Biochemist: The target is ALG13, a UDP-N-acetylglucosamine transferase subunit from Hymenoptera, and the binder is a nanobody, numbered sequentially along its chain.

Target: MTLIKKKIFVTVGTTKFDELIKTVLSSEVLEILSSKGYNEIILQIGKTLFIPNCTPRYGFVNIEYFNLNANITKYIENTDLIISHAGAGSILDASENKKDLIVVANQSLMDNHQLELAEELYKNKHLYYCTCETLLNTIQTMNFAELKPFVNYKSKHIAKLIDKIMGFSF

Starting nanobody: EVQLVESGGGLVQPGRSLTLSCAASGFRVILYIMGWYRQAPGKQRELVAAIFQFKTTYADSVKGRFTISRDNAKNSIYLQMNSLRPEDTALYYCARILIRLGGEEVVWGQGTQVTVSS

The predicted pose of the binder on its target:
Amino acid sequence: MTLIKKKIFVTVGTTKFDELIKTVLSSEVLEILSSKGYNEIILQIGKTLFIPNCTPRYGFVNIEYFNLNANITKYIENTDLIISHAGAGSILDASENKKDLIVVANQSLMDNHQLELAEELYKNKHLYYCTCETLLNTIQTMNFAELKPFVNYKSKHIAKLIDKIMGFSF
Amino acid sequence: EVQLVESGGGLVQPGRSLTLSCAASGFRVILYIMGWYRQAPGKQRELVAAIFQFKTTYADSVKGRFTISRDNAKNSIYLQMNSLRPEDTALYYCARILIRLGGEEVVWGQGTQVTVSS
């Protein structure tokens, strides 16, 4: 019998969102993720002095982190679940790679345009959208088979919103 | 300053409809488990309906008659109550719910009375 284990990539991009990192690495979140078949986690913790505890625990055999990397595409391609801050780049990369995606809002940094993308994709059932306080509840109840696959944007509204957030000019 | 303010209760005849509203402040309803509870005289408070993400759940006694909904722009939730019966008479509470391994954390509104009587 071959046991297939799943991997998680957590990213806060270049920002500081230590609350998310601490929440994901909490015993209750790691335990529920392990029960769902995840056993490896890699965290991009961004621009912070916080150093997470990477001791293997709660069914996770590999916990790693890094602060910044110019190219995170490999991490997205090599994992099964993305837990991301509301950064447009991370959201789009995960969506284009058809990865399971949870977006976690940082309520202390409520940027309307960044949250608009996450909320619009959530309304269209492409991802889960929560806070650090409700991340556990989201993981407990999530079923990615019930979401709609994101292949290509066909909506001018969503494309225009992406352009605003990414600073693109057309 | 998390607050929940219910409205829309009243006296109605059996078989009629009523809509309850709950306006939330201090947090976004789209990001939390939101629910309606009710408490009839002499009985325990019971969950009527809840909404979180793309899922809703209902007590068996109201399934098919009641519908919970959410308006993210107004930061509000609603309970549409159709085909009301005298046993639906109760004080109805809006609630924000966090489920943790150690128990539930609930923020309650003040409640709105629904009375179903001929």

Where does the nanobody sit?

Structural biologist: All structures and binding outcomes here are computational estimates, not measurements. CDR1 and CDR2 cover a surface that includes the target's helical Glu119 and Tyr122, its Tyr128 to Cys130 strand, and the stretch leading to Asn137 and Thr138. CDR3 reaches toward target Glu28.

Biochemist: What does R100Y do in CDR3?

Structural biologist: The calculation strongly disfavors it. Binder Arg100 has no consistent partner on the target, yet the tyrosine variant cannot be placed reliably. The contacts do not explain this.

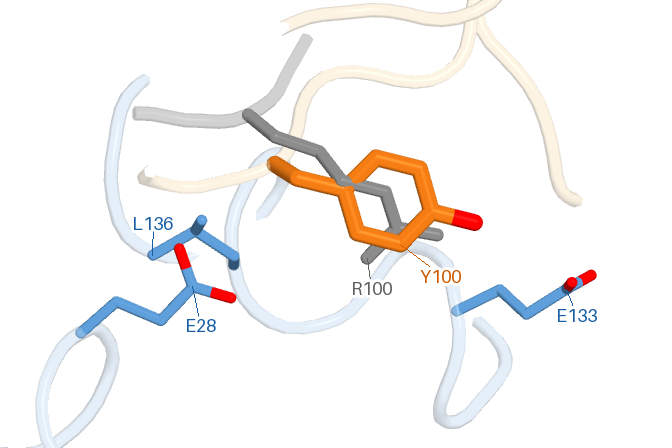
R100Y is overlaid on the parent's pose, with the old side chain gray, the new one orange, and target Glu28, Glu133 and Leu136 blue. These views use one predicted model apiece and draw its polar contacts as dashes; the text follows the consensus of the predictions, so the two can differ.

Biochemist: And Q53V/K55L/I99K?

Structural biologist: This is also strongly disfavored, with no dependable pose. In CDR2, Gln53 hydrogen-bonds to target Thr138 and the backbone of Tyr129, which a valine side chain cannot do. That is a plausible cost, though the substitutions at binder Lys55 and Ile99 may contribute.

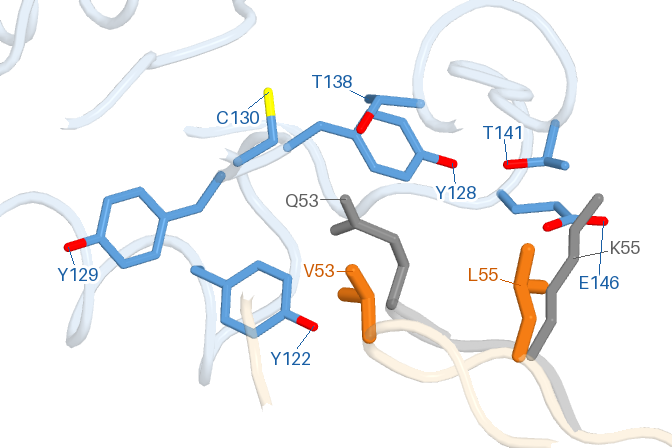
Q53V and K55L are overlaid on the parent's pose near target Tyr122, Tyr129, Thr138 and Thr141.

Biochemist: How about I33R/F52L/I99V?

Structural biologist: It is heavily disfavored. All three original binder residues meet target Asn137, Ile33 and Phe52 by packing and Ile99 through a backbone hydrogen bond. The variant has no clear placement, perhaps because that shared patch is disturbed.

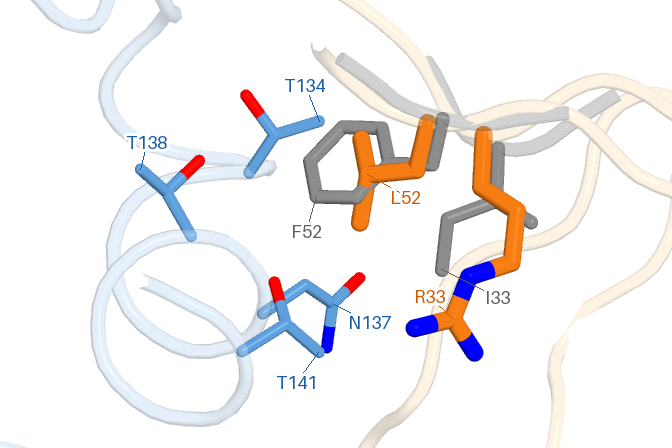
F52L and I33R appear with target Thr134, Asn137 and Thr138.

Biochemist: What happens with F54W/K55N/L98R?

Structural biologist: The calculation is about neutral, so the parent stays. Binder Trp54 lies against target Tyr122, Lys125, Tyr128 and Leu147 as phenylalanine does, suggesting room for a larger ring. Binder Asn55 remains peripheral, and Arg98 rests on target Glu133 without a salt bridge. Nearby, binder Tyr32 switches its hydrogen bond from target Glu133 to Gln107.

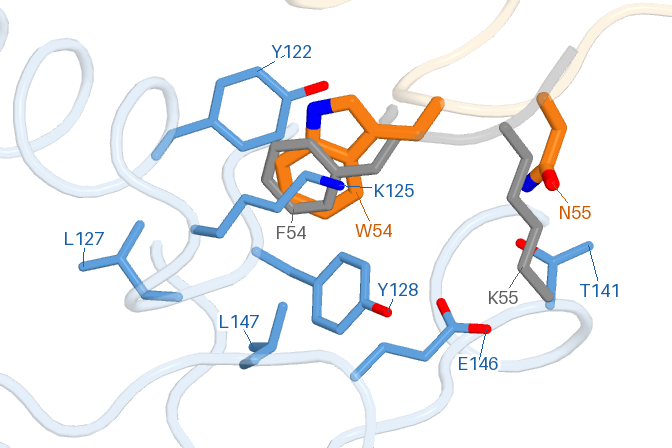
F54W and K55N appear with target Tyr122, Lys125, Tyr128, Thr141 and Leu147.

Biochemist: What about L31I alone, in CDR1?

Structural biologist: It is disfavored by a wide margin. Binder Leu31 nestles against target Tyr129, Cys130 and Thr131, with its backbone hydrogen-bonded to Thr134. Isoleucine yields no trustworthy pose. Since the two are equal in size, I infer that branching next to the backbone fits poorly here.

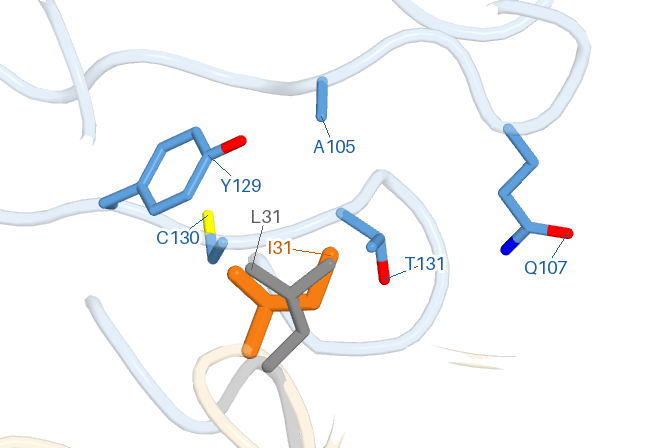
L31I is shown beside target Tyr129, Cys130 and Thr131.

Biochemist: And I30G/K55D/L101G?

Structural biologist: The calculation disfavors it. Binder Gly30 makes a backbone hydrogen bond to target Tyr122 but gives up isoleucine's packing on that ring and on Glu119. Binder Gly101 only grazes target Glu28, and Asp55 stays marginal. Binder Arg100 gains a salt bridge to target Glu133, while the nanobody's Arg70 and Ile99 lose hydrogen bonds. Lost packing and added flexibility may outweigh the gains.

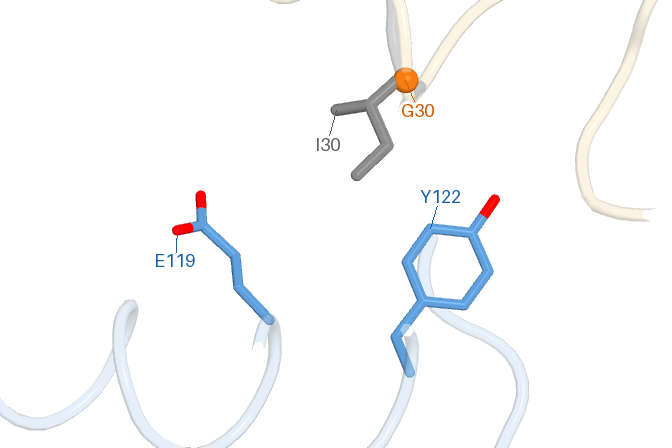
I30G is shown beside target Glu119 and Tyr122.

Biochemist: How does I30A/F52T/Q53M fare?

Structural biologist: It is sharply disfavored and has no reliable placement. Alanine and threonine offer less packing surface than binder Ile30 and Phe52, and methionine lacks the hydrogen-bonding amide of Gln53. Any of these could matter.

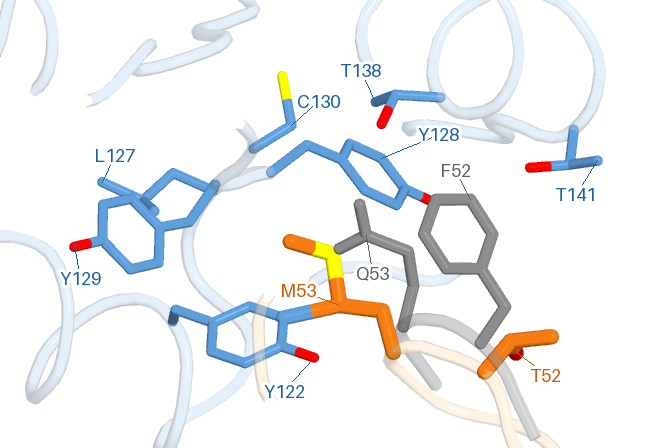
Q53M and F52T appear with target Tyr122, Tyr128, Tyr129 and Thr138.

Biochemist: What about I99R/L101R/G103T in CDR3?

Structural biologist: The calculation favors it, and it becomes the parent. Binder Arg101 keeps leucine's packing against target Glu28 and adds a salt bridge to target Glu31. Binder Arg99 preserves the backbone bond to target Asn137, while Thr103 has no persistent contact. A positive charge beside that acidic helix is a likely explanation, although L101R is not tested alone.

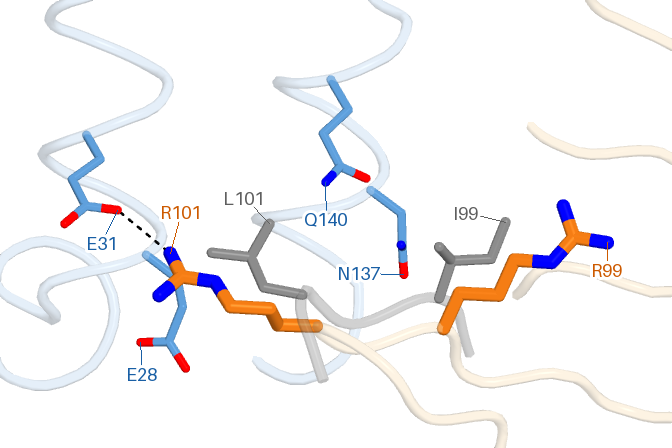
L101R and I99R appear with target Glu28, Glu31, Asn137 and Gln140.

Biochemist: What does L31W do on that parent?

Structural biologist: It is favored and carried forward. Binder Trp31 keeps leucine's contacts and extends to target Ala105 and Gln107, so the broad ring seems to cover surface that leucine leaves open. Elsewhere, binder Lys55 gains a hydrogen bond to the backbone of target Thr141, while binder Tyr32 and Phe52 shed some packing.

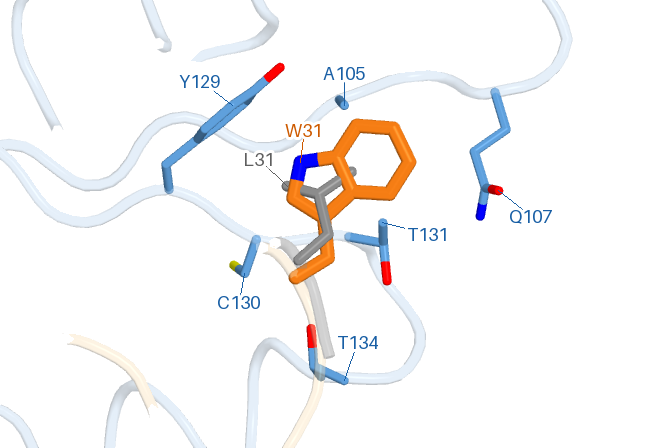
L31W is shown with target Ala105, Gln107, Tyr129, Cys130 and Thr131.

Biochemist: And W31F/R99K/V106A?

Structural biologist: This variant is favored too, and takes over as parent. Binder Phe31 no longer reaches target Gln107 but still covers Ala105 and Tyr129 to Thr131. Binder Lys99 retains the backbone bond to target Asn137, and Ala106, like valine, has no regular partner. Binder Gln53 loses its backbone bond to target Tyr122. These contacts do not account for the gain, and no single substitution can take the credit.

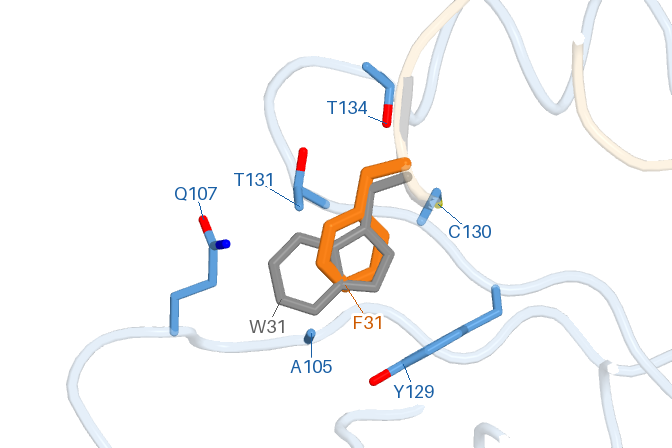
W31F is shown with target Ala105, Gln107, Tyr129 and Thr131.

Biochemist: What does F52H do in CDR2?

Structural biologist: The calculation has no real preference, and the parent keeps Phe52. Histidine still lies against target Asn137, though no longer against Thr138. A flat ring, even a more polar one, appears sufficient on this polar patch.

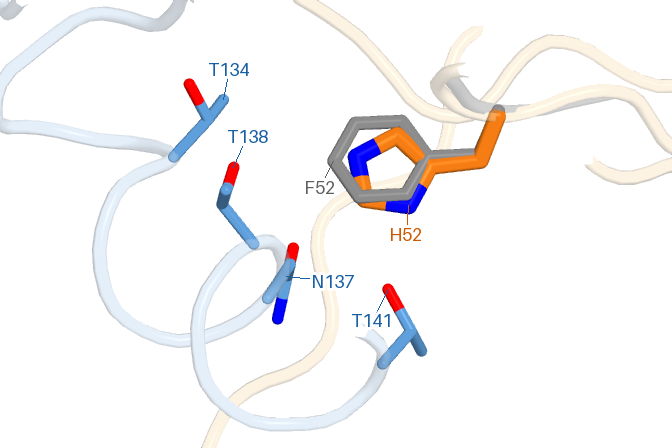
F52H appears beside target Thr134, Asn137, Thr138 and Thr141.

Biochemist: How about F52S/F54R/L98K?

Structural biologist: It is strongly disfavored, and its pose is unresolved. Both CDR2 rings disappear, and binder Arg54 would bring a positive charge to a largely hydrophobic patch beside target Lys125. Those are plausible costs, but they cannot be separated from replacing binder Leu98, which rests on target Glu133.

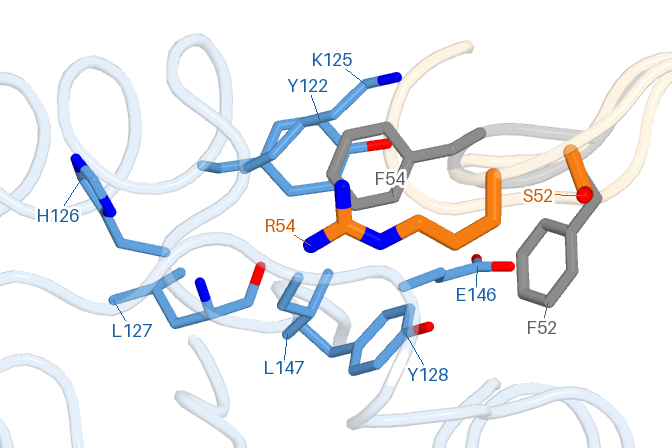
F54R and F52S are overlaid on the parent's pose with target Tyr122, Lys125, Tyr128 and Leu147.

Biochemist: And F52L by itself?

Structural biologist: The calculation disfavors it heavily. Binder Leu52 still meets target Asn137 but trades Thr138 for Thr141. Histidine also gives up Thr138 at no clear cost, so I suspect the difference is shape, with a flat ring suiting this surface better than a branched chain.

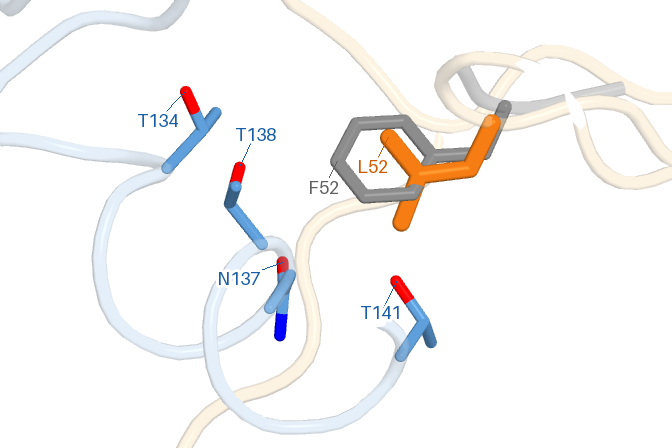
F52L appears beside target Thr134, Asn137, Thr138 and Thr141.

Biochemist: What comes of I30H/F54Y/I97P?

Structural biologist: It is greatly disfavored, with no convincing placement. Histidine changes the binder's fit against target Glu119, Tyr122 and Tyr129, tyrosine adds a hydroxyl to a packed ring, and proline constrains the CDR3 backbone at the interface's edge. Which matters most is unclear.

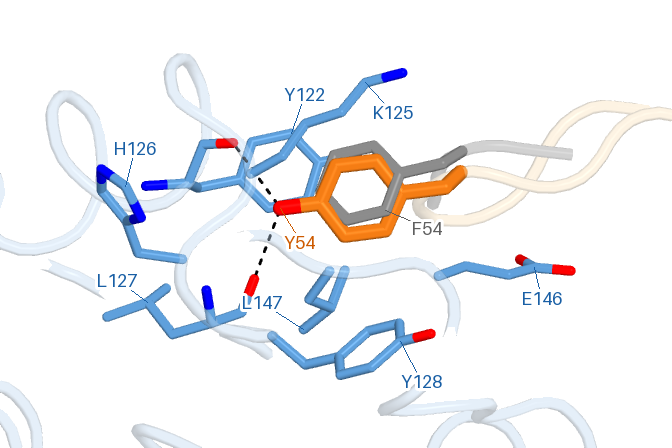
F54Y is shown among target Tyr122, Lys125, Tyr128 and Leu147.

Biochemist: And F31I/Q53W/F54R?

Structural biologist: The calculation strongly disfavors it and settles on no pose. Binder Ile31 is already unfavorable alone in the starting design. Here tryptophan also replaces the amide that bonds to target Tyr122, Tyr129 and Thr138, and arginine removes the neighboring binder ring, so several losses may combine.

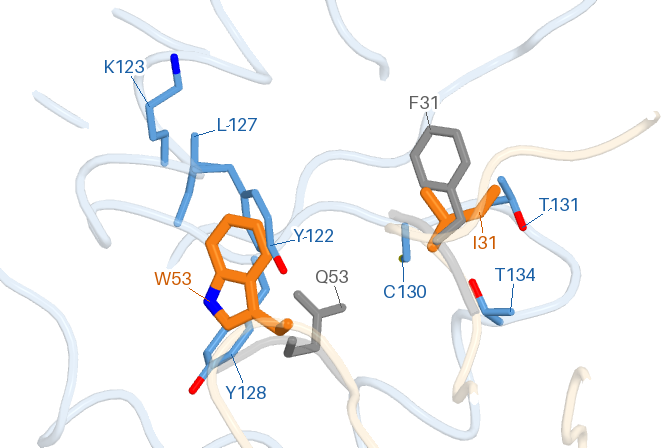
Q53W and F31I are overlaid on the parent's pose near target Tyr122, Tyr128, Cys130 and Thr131.

Biochemist: What about F52M/I97L/L98I?

Structural biologist: It is disfavored by a large margin, although the contacts change little. Binder Met52 still lies on target Asn137 and Thr138, and binder Ile98 on target Glu133, while I97L removes only a glancing contact. Losing the ring would fit the F52L result, but the CDR3 substitutions could also be responsible.

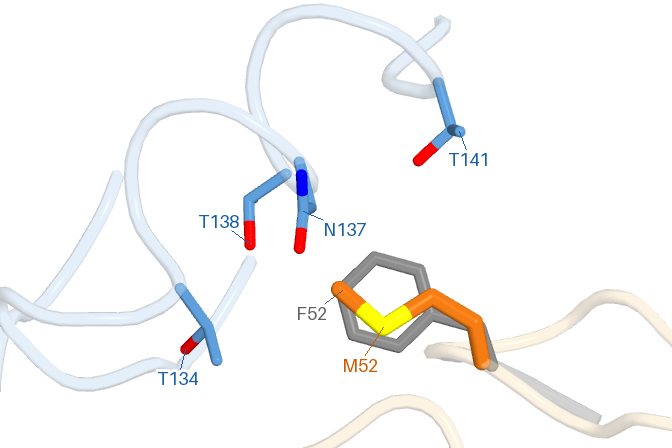
F52M is drawn with target Asn137, Thr138 and Thr141.

Biochemist: How does I30M/F31L/K99I fare?

Structural biologist: It is strongly disfavored. Binder Met30 keeps isoleucine's partners, but Leu31 falls short of target Ala105, and binder Ile99 loses the backbone bond to target Asn137. Gains elsewhere, including a salt bridge from binder Arg101 to target Glu28, apparently do not compensate. This fits an aromatic preference at binder position 31 without isolating it.

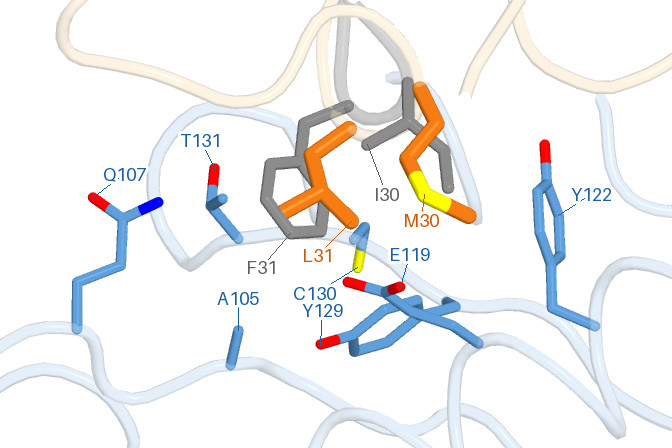
F31L and I30M appear with target Ala105, Glu119, Tyr122 and Tyr129.

Biochemist: Which design comes out best overall?

Structural biologist: The one carrying L31F/I99K/L101R/G103T/V106A relative to the start. The calculation favors it strongly over the starting nanobody, and its interface is predicted with confidence.

Final nanobody: EVQLVESGGGLVQPGRSLTLSCAASGFRVIFYIMGWYRQAPGKQRELVAAIFQFKTTYADSVKGRFTISRDNAKNSIYLQMNSLRPEDTALYYCARILKRRGTEEAVWGQGTQVTVSS

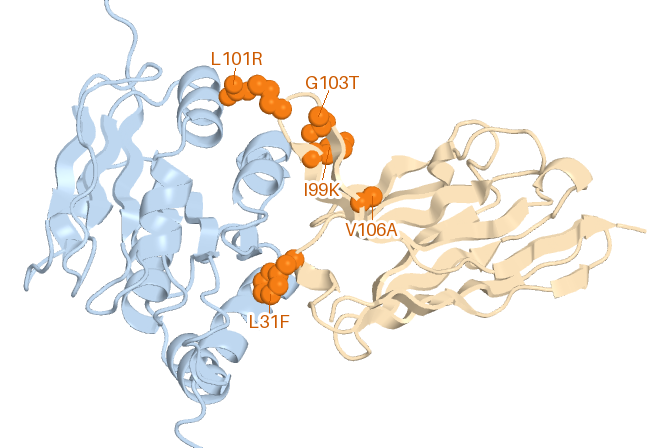
The final complex shows the target in pale blue and the binder in pale orange, with side chains that differ from the start as orange spheres.

Biochemist: So what does this target want from a binder?

Structural biologist: The predictions favor aromatic rings around a hydrogen-bonding glutamine. The clearest evidence is for Phe or Trp at binder position 31, covering target Ala105 and Tyr129 to Thr131, and for Phe or His at binder position 52, against target Asn137. Binder Gln53 bonds to target Tyr122, Tyr129 and Thr138, while binder Phe54, or perhaps Trp, fills the patch around target Tyr128 and Leu147. Support for those two positions comes only from combined substitutions.

Around that core, favored designs keep binder Ile30 on target Tyr122, pair binder Arg28 with target Glu119 and binder Arg101 with target Glu31, and hold a backbone bond from binder position 99 to target Asn137. The predictions argue against Ile31, Leu52 and Tyr100 in the binder and, less directly, against replacing Gln53, putting arginine at position 54 or shrinking position 30.